A binder at this site on a Mycobacteriales glyoxalase has to satisfy mixed chemistry: exposed hydrophobic side chains, strand backbone available for hydrogen bonding, and acidic and basic groups side by side.

Target sequence: MSSVFFADIPETEPIWKNAVGDSALEIRHVGTYVELRFPDAITIDRRSTGARHAVWYSCLGALDHARVVQFDKDALRIVADSGS

Starting nanobody (VHH): QVQLQESGGGLVQAGGSLRLSCTTSGFTFYALLLSWFRQAPGEEREFVGAISANDDDTDYADSVEGRFTISRDNAKNTFYLQMNSLKTEDTAVYYCARMSRIRKRPGLPILYMVWGQGTQVTVSS

A model of the two together, with the target as the first chain:
């Protein structure tokens, strides 16, 4: 199981709320973070979020057993990974 | 550990051009994106543009689109902000930034924005 973390603030809410998994997602609030748990992969379409550039490009807080494969003006895509 | 140093700032007349450089020193990488921000006195730090390390895709704030261009030279560990058609409202301290991962003590792998110290750009009319 892999995770991605976003700061638990109003500005990031549109980002993690628009996340789509290849499989079912679990959302948890952990300390000052929102954790999205996923088995395979997760995609967030930037346009769907309406986030300003500054929020979009600074939104990632942490990764756990996960690797970013896309982070650009169109999407954030993260896949399961056993790396550090 | 990772350090960023901006250079190339200065005084320029409106309509002029400048090229800023951001050089990375120190070792190691999990670089997701390289970005430029700016901050005018009394204002919040503002996004200027970014280049994705995964695919070299670029993105810019609306206020600079068409006037500013980000590029990089991996052999020199340097990326650039080319600023053309400068306006007085472009006056600010410009910061480069990159996302870096730190190896951590027991717990979560944390992603960090590493910031340079800033370089002043002043556009006079």
């Amino acid at each position: 199981m892999s995770s991605v973390f976003f700061a638990d603030i109003p500005e990031t809410e549109p980002i993690w709320k628009n996340a789509v998994g290849d499989s079912a997602l679990e959302i948890r609030h952990v300390g000052t973070y929102v954790e999205l748990r996923f088995p395979d992969a997760i995609t967030i379409d930037r346009r769907s979020t309406g986030a300003r550039h500054a929020v979009w490009y600074s939104c990632l807080g942490a990764l756990d057993h996960a690797r970013v494969v896309q982070f650009d003006k169109d999407a954030l895509r993260i896949v399961a990974d056993s790396g550090s | 550990q990772v350090q960023l140093q901006e250079s190339g700032g200065g005084l320029v007349q409106a309509g002029g051009s400048l090229r800023l450089s951001c050089t990375t020193s120190g070792f190691t990488f999990y670089a997701l994106l390289l970005s430029w921000f700016r901050q005018a006195p009394g204002e919040e730090r503002e996004f200027v543009g970014a280049i994705s390390a995964n695919d070299d895709d670029t993105d810019y704030a609306d206020s600079v689109e068409g006037r500013f261009t980000i590029s990089r030279d991996n052999a020199k560990n340097t990326f650039y902000l080319q600023m053309n058609s400068l306006k007085t409202e472009d006056t600010a301290v410009y910061y480069c930034a990159r996302m870096s991962r730190i190896r951590k003590r027991p717990g979560l792998p944390i992603l960090y924005m590493v910031w340079g110290q800033g370089t002043q750009v002043t556009v006079s009319s």

All structures and binding outcomes here were computed, not measured. Numbering is sequential along each chain and follows no antibody scheme.

In the starting model, the binder's CDR1 lay against target Leu63, Val68 and Phe71, while framework Phe47 covered the target's helical His53, Ala54 and Tyr57. CDR2 also met that helix and faced target Asp72 and Lys73, and CDR3 ran alongside target Leu60 to Leu63. Each mutant was made from, and compared with, the reference, meaning the best design up to that point.

## Mutant 1

Asn54Tyr and Asp57Tyr put aromatic rings into CDR2. Asn54 had grazed target Val68 to Phe71, and Asp57 had formed a salt bridge with target Lys73. Predicted affinity decreased sharply, and the model found no reliable binding position. Crowding or the loss of the salt bridge may have been responsible.

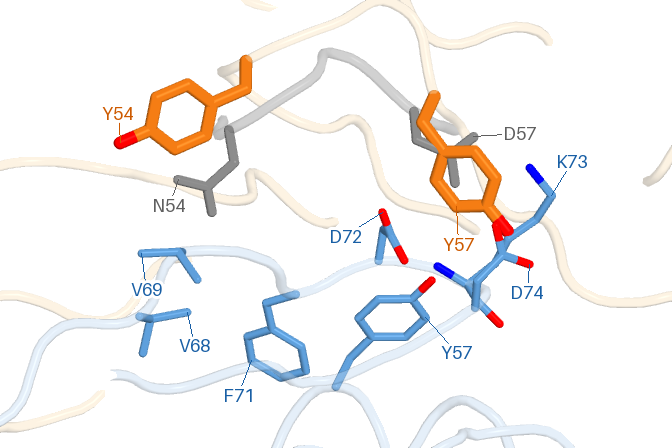
Asp57Tyr and Asn54Tyr laid onto the reference pose, with old side chains gray, new ones orange, and target residues, including Val68, Asp72 and Lys73, blue. These views use one predicted model apiece and draw its polar contacts as dashes; the text goes by what most predictions agree on, which may be fewer bonds.

## Mutant 2

Asp55Asn neutralized a CDR2 carboxylate near target Asp72, and Ile110Ala trimmed a CDR3 residue that had skimmed target Gly61 and Ala62. The mutant was more likely to bind, by the model, and became the reference. Asn55 hydrogen-bonded to target Asp72, while Ala110 stayed marginal. Trading repulsion for a hydrogen bond plausibly helped, though neither edit was tested alone.

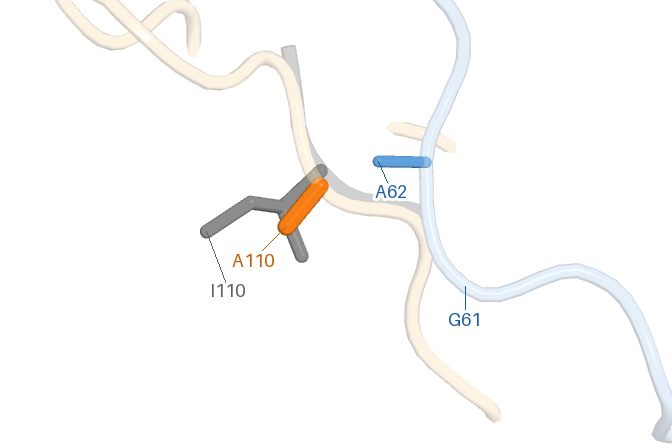
Ile110Ala beside target Gly61 and Ala62.

## Mutant 3

Asp59Tyr in CDR2 came with Met99Thr, Gly107Tyr and Leu108Ile in CDR3. Asp59 had hydrogen-bonded to target His53 and Tyr57, Met99 had touched target Ser58 and Leu60, and the others had no consistent partner. Binding became far less likely in the model, which could not settle on a complex. A bulky ring may have disrupted the carboxylate's bonds to the helix.

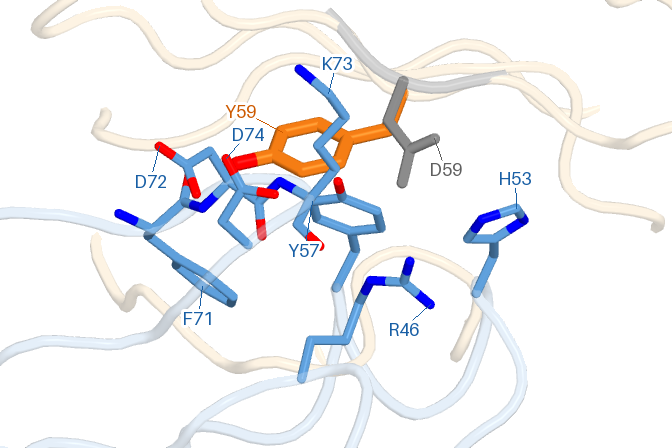
Asp59Tyr superimposed on the reference pose near target His53, Tyr57 and Lys73.

## Mutant 4

The edits were Tyr30Leu and Leu32Trp in CDR1, and Arg101His and Leu111Ser in CDR3. Tyr30 and Leu32 had contacted target Val68, Arg101 had bonded to the backbone of target Ser84, and Leu111 had covered target Leu60 to Leu63.

Predicted affinity fell steeply. The binder shifted, and although Trp32 hydrogen-bonded to target Val68, Leu30 and His101 disengaged and Ser111 kept only faint contact. Losing nonpolar cover on the strand probably contributed.

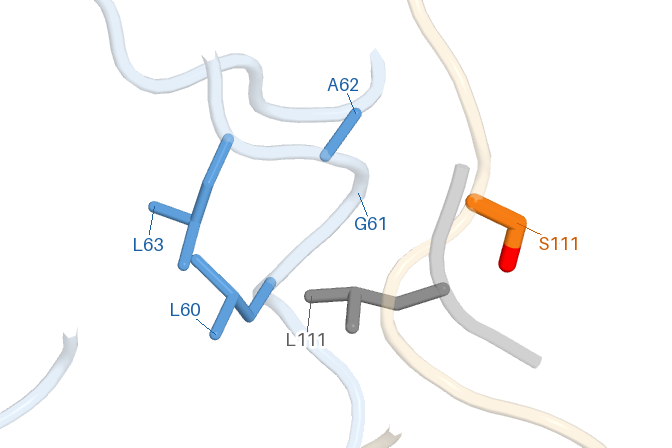
Leu111Ser opposite target Leu60 to Leu63.

## Mutant 5

Leu33Phe, Asp57Glu, Asp59Asn and Leu111Ile spanned all three CDRs. The old residues had met target Phe71, Lys73, the His53 and Tyr57 pair, and Leu60 to Leu63, respectively. By the model, this mutant was much less likely to bind, and its placement was uncertain. Even chemically similar replacements could apparently upset the fit when combined.

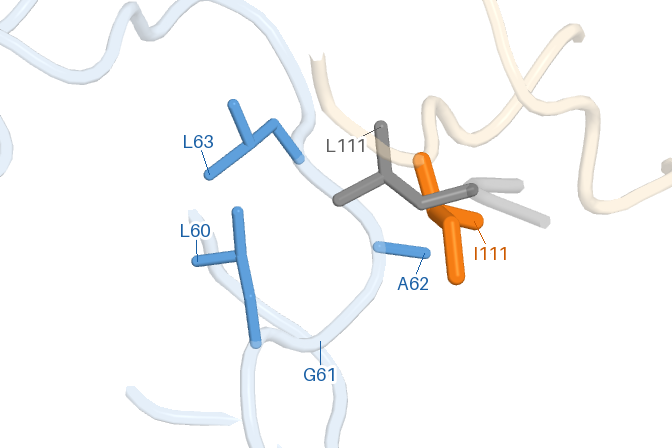
Leu111Ile with target Leu60, Gly61, Ala62 and Leu63.

## Mutant 6

Leu33Asp and Ser35Asp added acids to CDR1, alongside Arg101Lys and Lys104Pro in CDR3. Leu33 had rested on target Phe71, Ser35 had brushed target Tyr57, and Arg101 had bonded to target Ser84; Lys104 had no regular contact. A large decrease in predicted affinity followed, with no dependable complex. Stripping water from carboxylates beside aromatic rings was a likely cost.

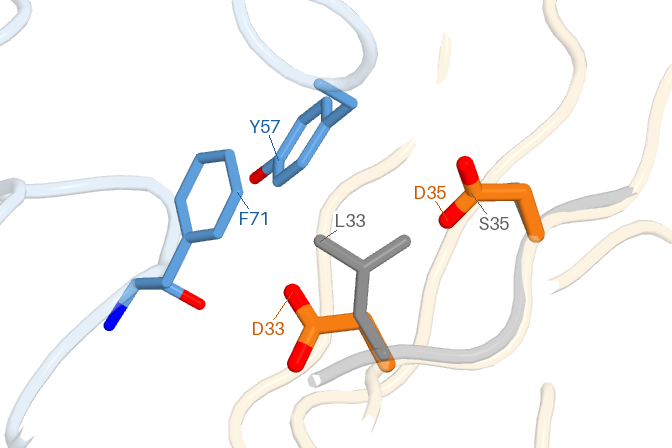
Leu33Asp and Ser35Asp overlaid on the reference pose by target Tyr57 and Phe71.

## Mutant 7

Ser52Gly, Asn55Arg and Asp57Glu altered CDR2 residues that had made polar contacts with target Phe71, Asp72 and Lys73, respectively. Pro109Gly replaced a CDR3 residue whose backbone had paired with target Leu63. The model made binding far less likely and gave no trustworthy geometry. The glycines may have loosened both loops, besides removing the Ser52 hydroxyl.

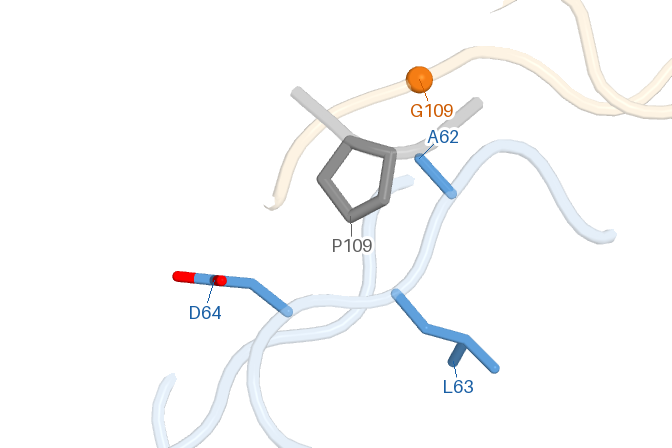
Pro109Gly next to target Ala62, Leu63 and Asp64.

## Mutant 8

Leu108Arg alone changed a CDR3 residue with no persistent target contact in the reference. Predicted affinity decreased greatly. Arg108 found no partner either, and binder Tyr30 lost its hydrogen bond to the backbone of target Val68. These contacts did not explain so large an effect.

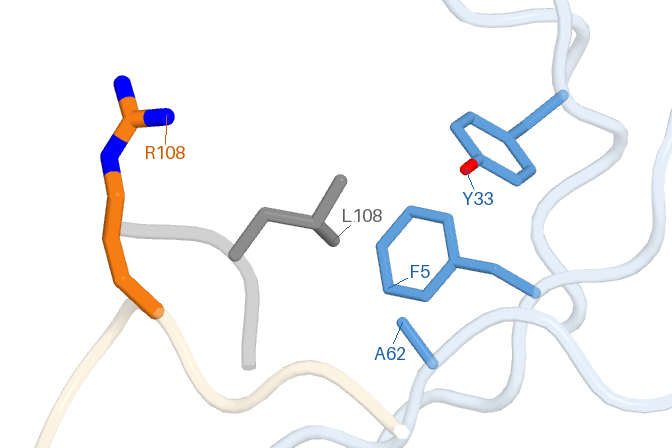
Leu108Arg with target Phe5, Tyr33 and Ala62.

## Mutant 9

This mutant combined Leu33Tyr, Ser52Gly, Asp59Gly and Pro109Met. Leu33 and Ser52 had engaged target Phe71, Asp59 the target helix, and Pro109 target Leu63 and Asp64. It was far less likely to bind, by the model, and could not be placed with confidence. Deleting hydrogen-bonding side chains from CDR2 was one plausible cause.

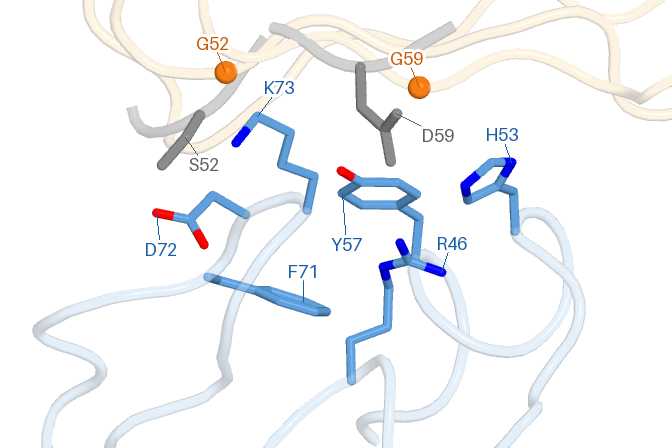
Asp59Gly and Ser52Gly near target His53, Tyr57 and Phe71.

## Mutant 10

Asn54Leu and Asp59Thr both lay in CDR2. Asn54 had hydrogen-bonded to the backbone of target Val68, and Asp59 to target His53 and Tyr57. Predicted affinity dropped heavily, leaving no credible arrangement to inspect. Threonine, neutral and shorter in reach, probably could not bridge the helix residues as aspartate had.

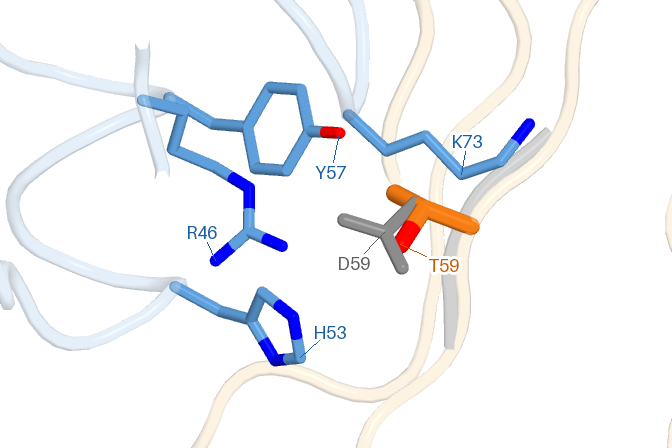
Asp59Thr laid onto the reference pose beside target His53, Tyr57 and Lys73.

## Mutant 11

Pro109Tyr replaced the CDR3 proline that had lain against target Leu63 and Asp64. Predicted affinity increased greatly, and this mutant became the reference.

Tyr109 kept the backbone hydrogen bond to target Leu63, and the new contacts came from its neighbors. Arg105 formed a salt bridge with target Asp64, Leu108 leaned on that same residue, and Gly107 paired with the backbone of target His65. Some contacts went, including binder Tyr30's bond to target Val68. Removing proline's constraint may have let CDR3 follow the target strand further.

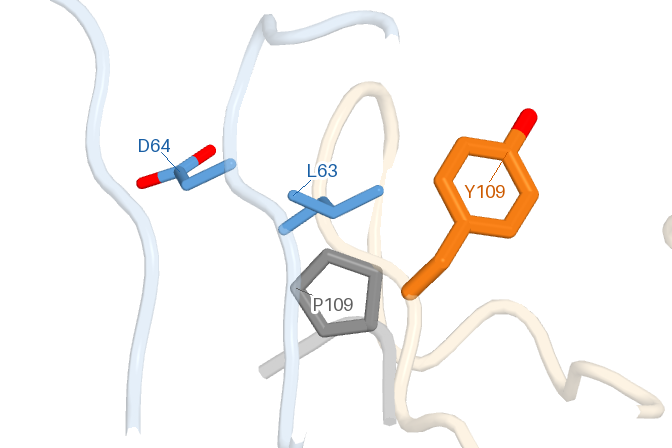
Pro109Tyr beside target Leu63 and Asp64.

## Mutant 12

Ala50Tyr and Ser52Phe in CDR2, with Gly107Arg and Ala110Met in CDR3, enlarged small residues. These had respectively touched target Tyr57, bonded to target Phe71, paired with target His65, and skimmed target Gly61 and Ala62.

The mutant was much less likely to bind, by the model. Every new side chain found contacts, with Arg107 reaching target Gly83 and Ser84, but the binder moved and Asn55 lost its bond to target Asp72. The added bulk seemed to displace CDR2.

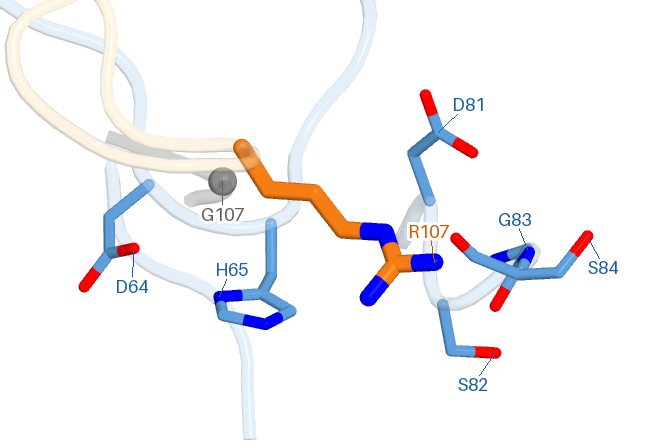
Gly107Arg among target His65, Gly83 and Ser84.

## Mutant 13

Asn54Ile removed a CDR2 amide that, in this reference, had bonded to the backbone of target Val69. Predicted affinity was essentially unchanged, so the reference stayed. Ile54 lay against target Val68, Val69 and Gln70, while target Phe71 lost binder Leu32 and Leu33 but gained Met99. Nonpolar contact apparently offset the missing bond.

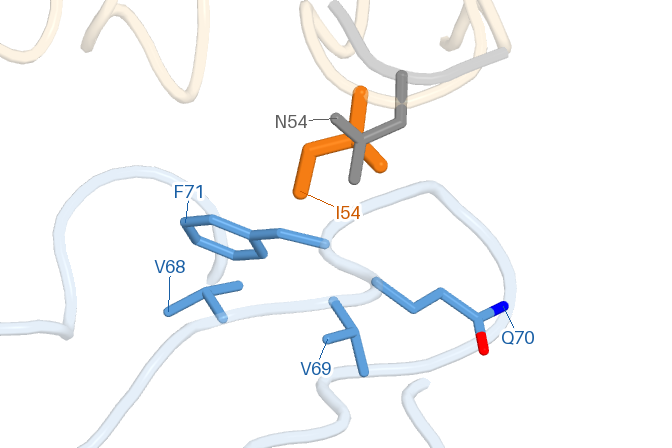
Asn54Ile along target Val68 to Phe71.

## Mutant 14

Asn54Ile returned with Leu33Ile, Met99Leu and Leu111Val. Leu33 had contacted target Tyr57 and Phe71, Met99 had only grazed target Tyr57, and Leu111 had met target Leu60, Gly61 and Leu63. Binding became more likely, by the model, and all four edits entered the reference.

Ile33 kept both aromatic partners, Ile54 covered target Val68 and Val69, and Leu99 reached target Ser58 and Phe71. Val111 retained the backbone bond to target Gly61 and added contact with target Ala62. Since Asn54Ile alone had been neutral, the gain probably needed at least one other edit, perhaps through a closer hydrophobic fit.

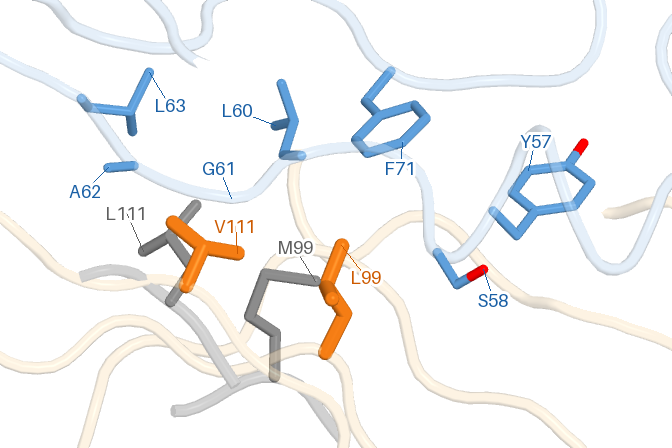
Leu111Val and Met99Leu with target Ser58, Leu60 to Leu63, and Phe71.

## Mutant 15

Asp59Gln changed the CDR2 partner of target His53 and Tyr57, and Pro106Ser changed a CDR3 residue just within reach of target His65. There was a steep decrease in predicted affinity, and no well-defined complex emerged. The longer, neutral glutamine was the likelier cause, although a change in CDR3 shape could not be excluded.

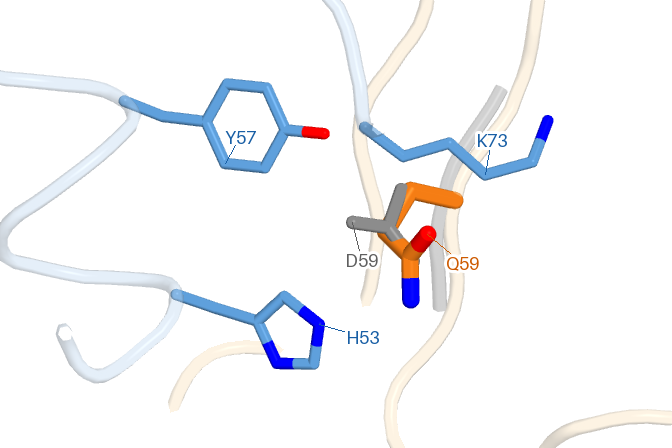
Asp59Gln overlaid on the reference pose with target His53, Tyr57 and Lys73.

## Mutant 16

Asp57Lys reversed a CDR2 charge that had paired with target Lys73 while sitting close to the like charge of target Asp72. The mutant was about as likely to bind, by the model, and was not kept. Lys57 formed salt bridges with target Asp72 and Asp74, suggesting that this mixed patch could accommodate either sign.

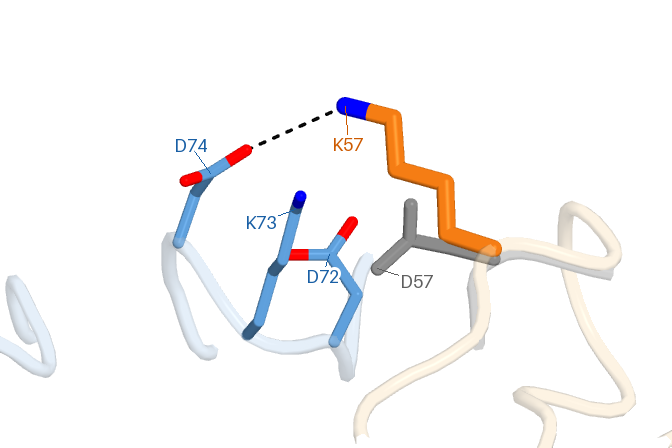
Asp57Lys facing target Asp72, Lys73 and Asp74.

## Mutant 17

Ser52Met replaced the CDR2 serine bonded to the backbone of target Phe71, and Leu99Gly deleted a CDR3 side chain touching target Ser58 and Phe71. Predicted affinity decreased substantially. Met52 contacted target Gln70 and Phe71 without the hydrogen bond, Gly99 made no lasting contact, and Asn55 lost its bond to target Asp72. Crowding in CDR2, a cavity under CDR3, or both may have been the cause.

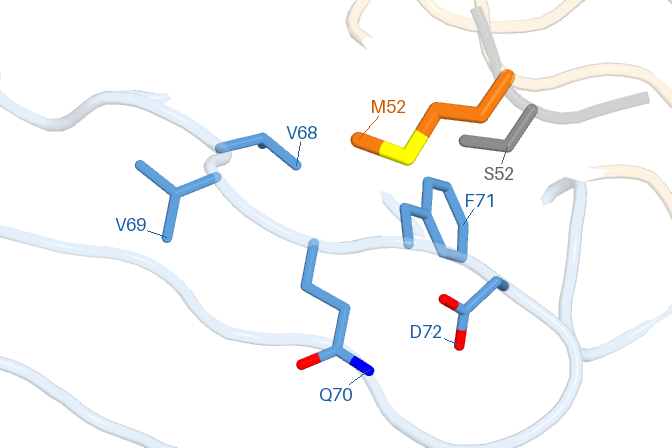
Ser52Met near target Gln70, Phe71 and Asp72.

## Mutant 18

Pro106Leu replaced the CDR3 proline that had lightly touched target His65. Predicted affinity held about level, and the reference was retained. Leu106 reached target Ser84, and binder Arg101 met target Leu63. Contact with the end of the target chain, which may be mobile, probably added little.

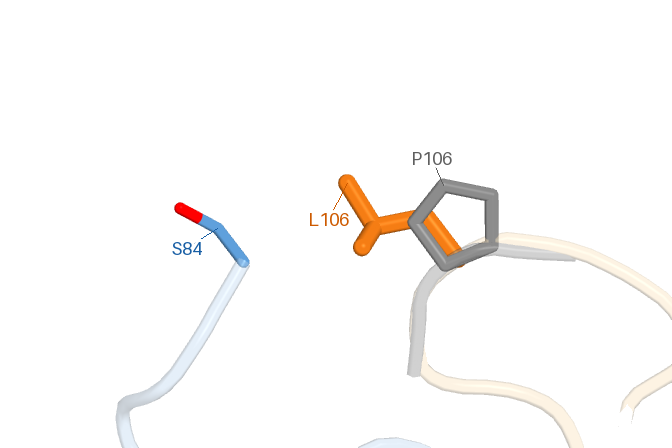
Pro106Leu beside target Ser84.

## Final design and the target's preferences

Mutant 14 was the best overall, with a predicted affinity far above that of the start and a confidently modelled interface. It carried Leu33Ile, Asn54Ile, Asp55Asn, Met99Leu, Pro109Tyr, Ile110Ala and Leu111Val.

Final sequence: QVQLQESGGGLVQAGGSLRLSCTTSGFTFYALILSWFRQAPGEEREFVGAISAINDDTDYADSVEGRFTISRDNAKNTFYLQMNSLKTEDTAVYYCARLSRIRKRPGLYAVYMVWGQGTQVTVSS

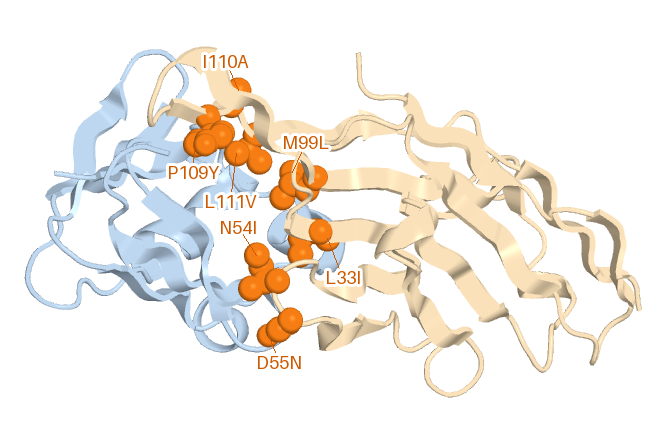
The whole final complex, with the target pale blue, the binder pale orange, and side chains that differ from the start as orange spheres.

The predictions favored medium-sized aliphatic side chains over the target's nonpolar surface: binder Ile33 and Leu99 around target Phe71, and Val111 over target Leu60 to Leu63. Framework Phe47 covered the target helix. They also favored a CDR3 able to pair its backbone with the target, through binder positions 107, 109 and 111 opposite target His65, Leu63 and Gly61. Tyrosine in place of proline at 109 was the one gain traced to a single edit.

In CDR2, the preference was for small polar groups: Ser52 at the backbone of target Phe71, neutral Asn55 at target Asp72, and Asp59 at target His53 and Tyr57. Every mutant lacking Ser52 or Asp59 had much lower predicted affinity, although each carried other edits too. There was more freedom at binder positions 54 (asparagine or isoleucine), 57 (aspartate or lysine) and, in CDR3, 106 (proline or leucine).

The predictions disfavored arginine at binder position 108. On the weaker evidence of combined edits, they also argued against acids at 33 and 35, bulk at 50 and 52, and very small or polar residues at 99 and 111.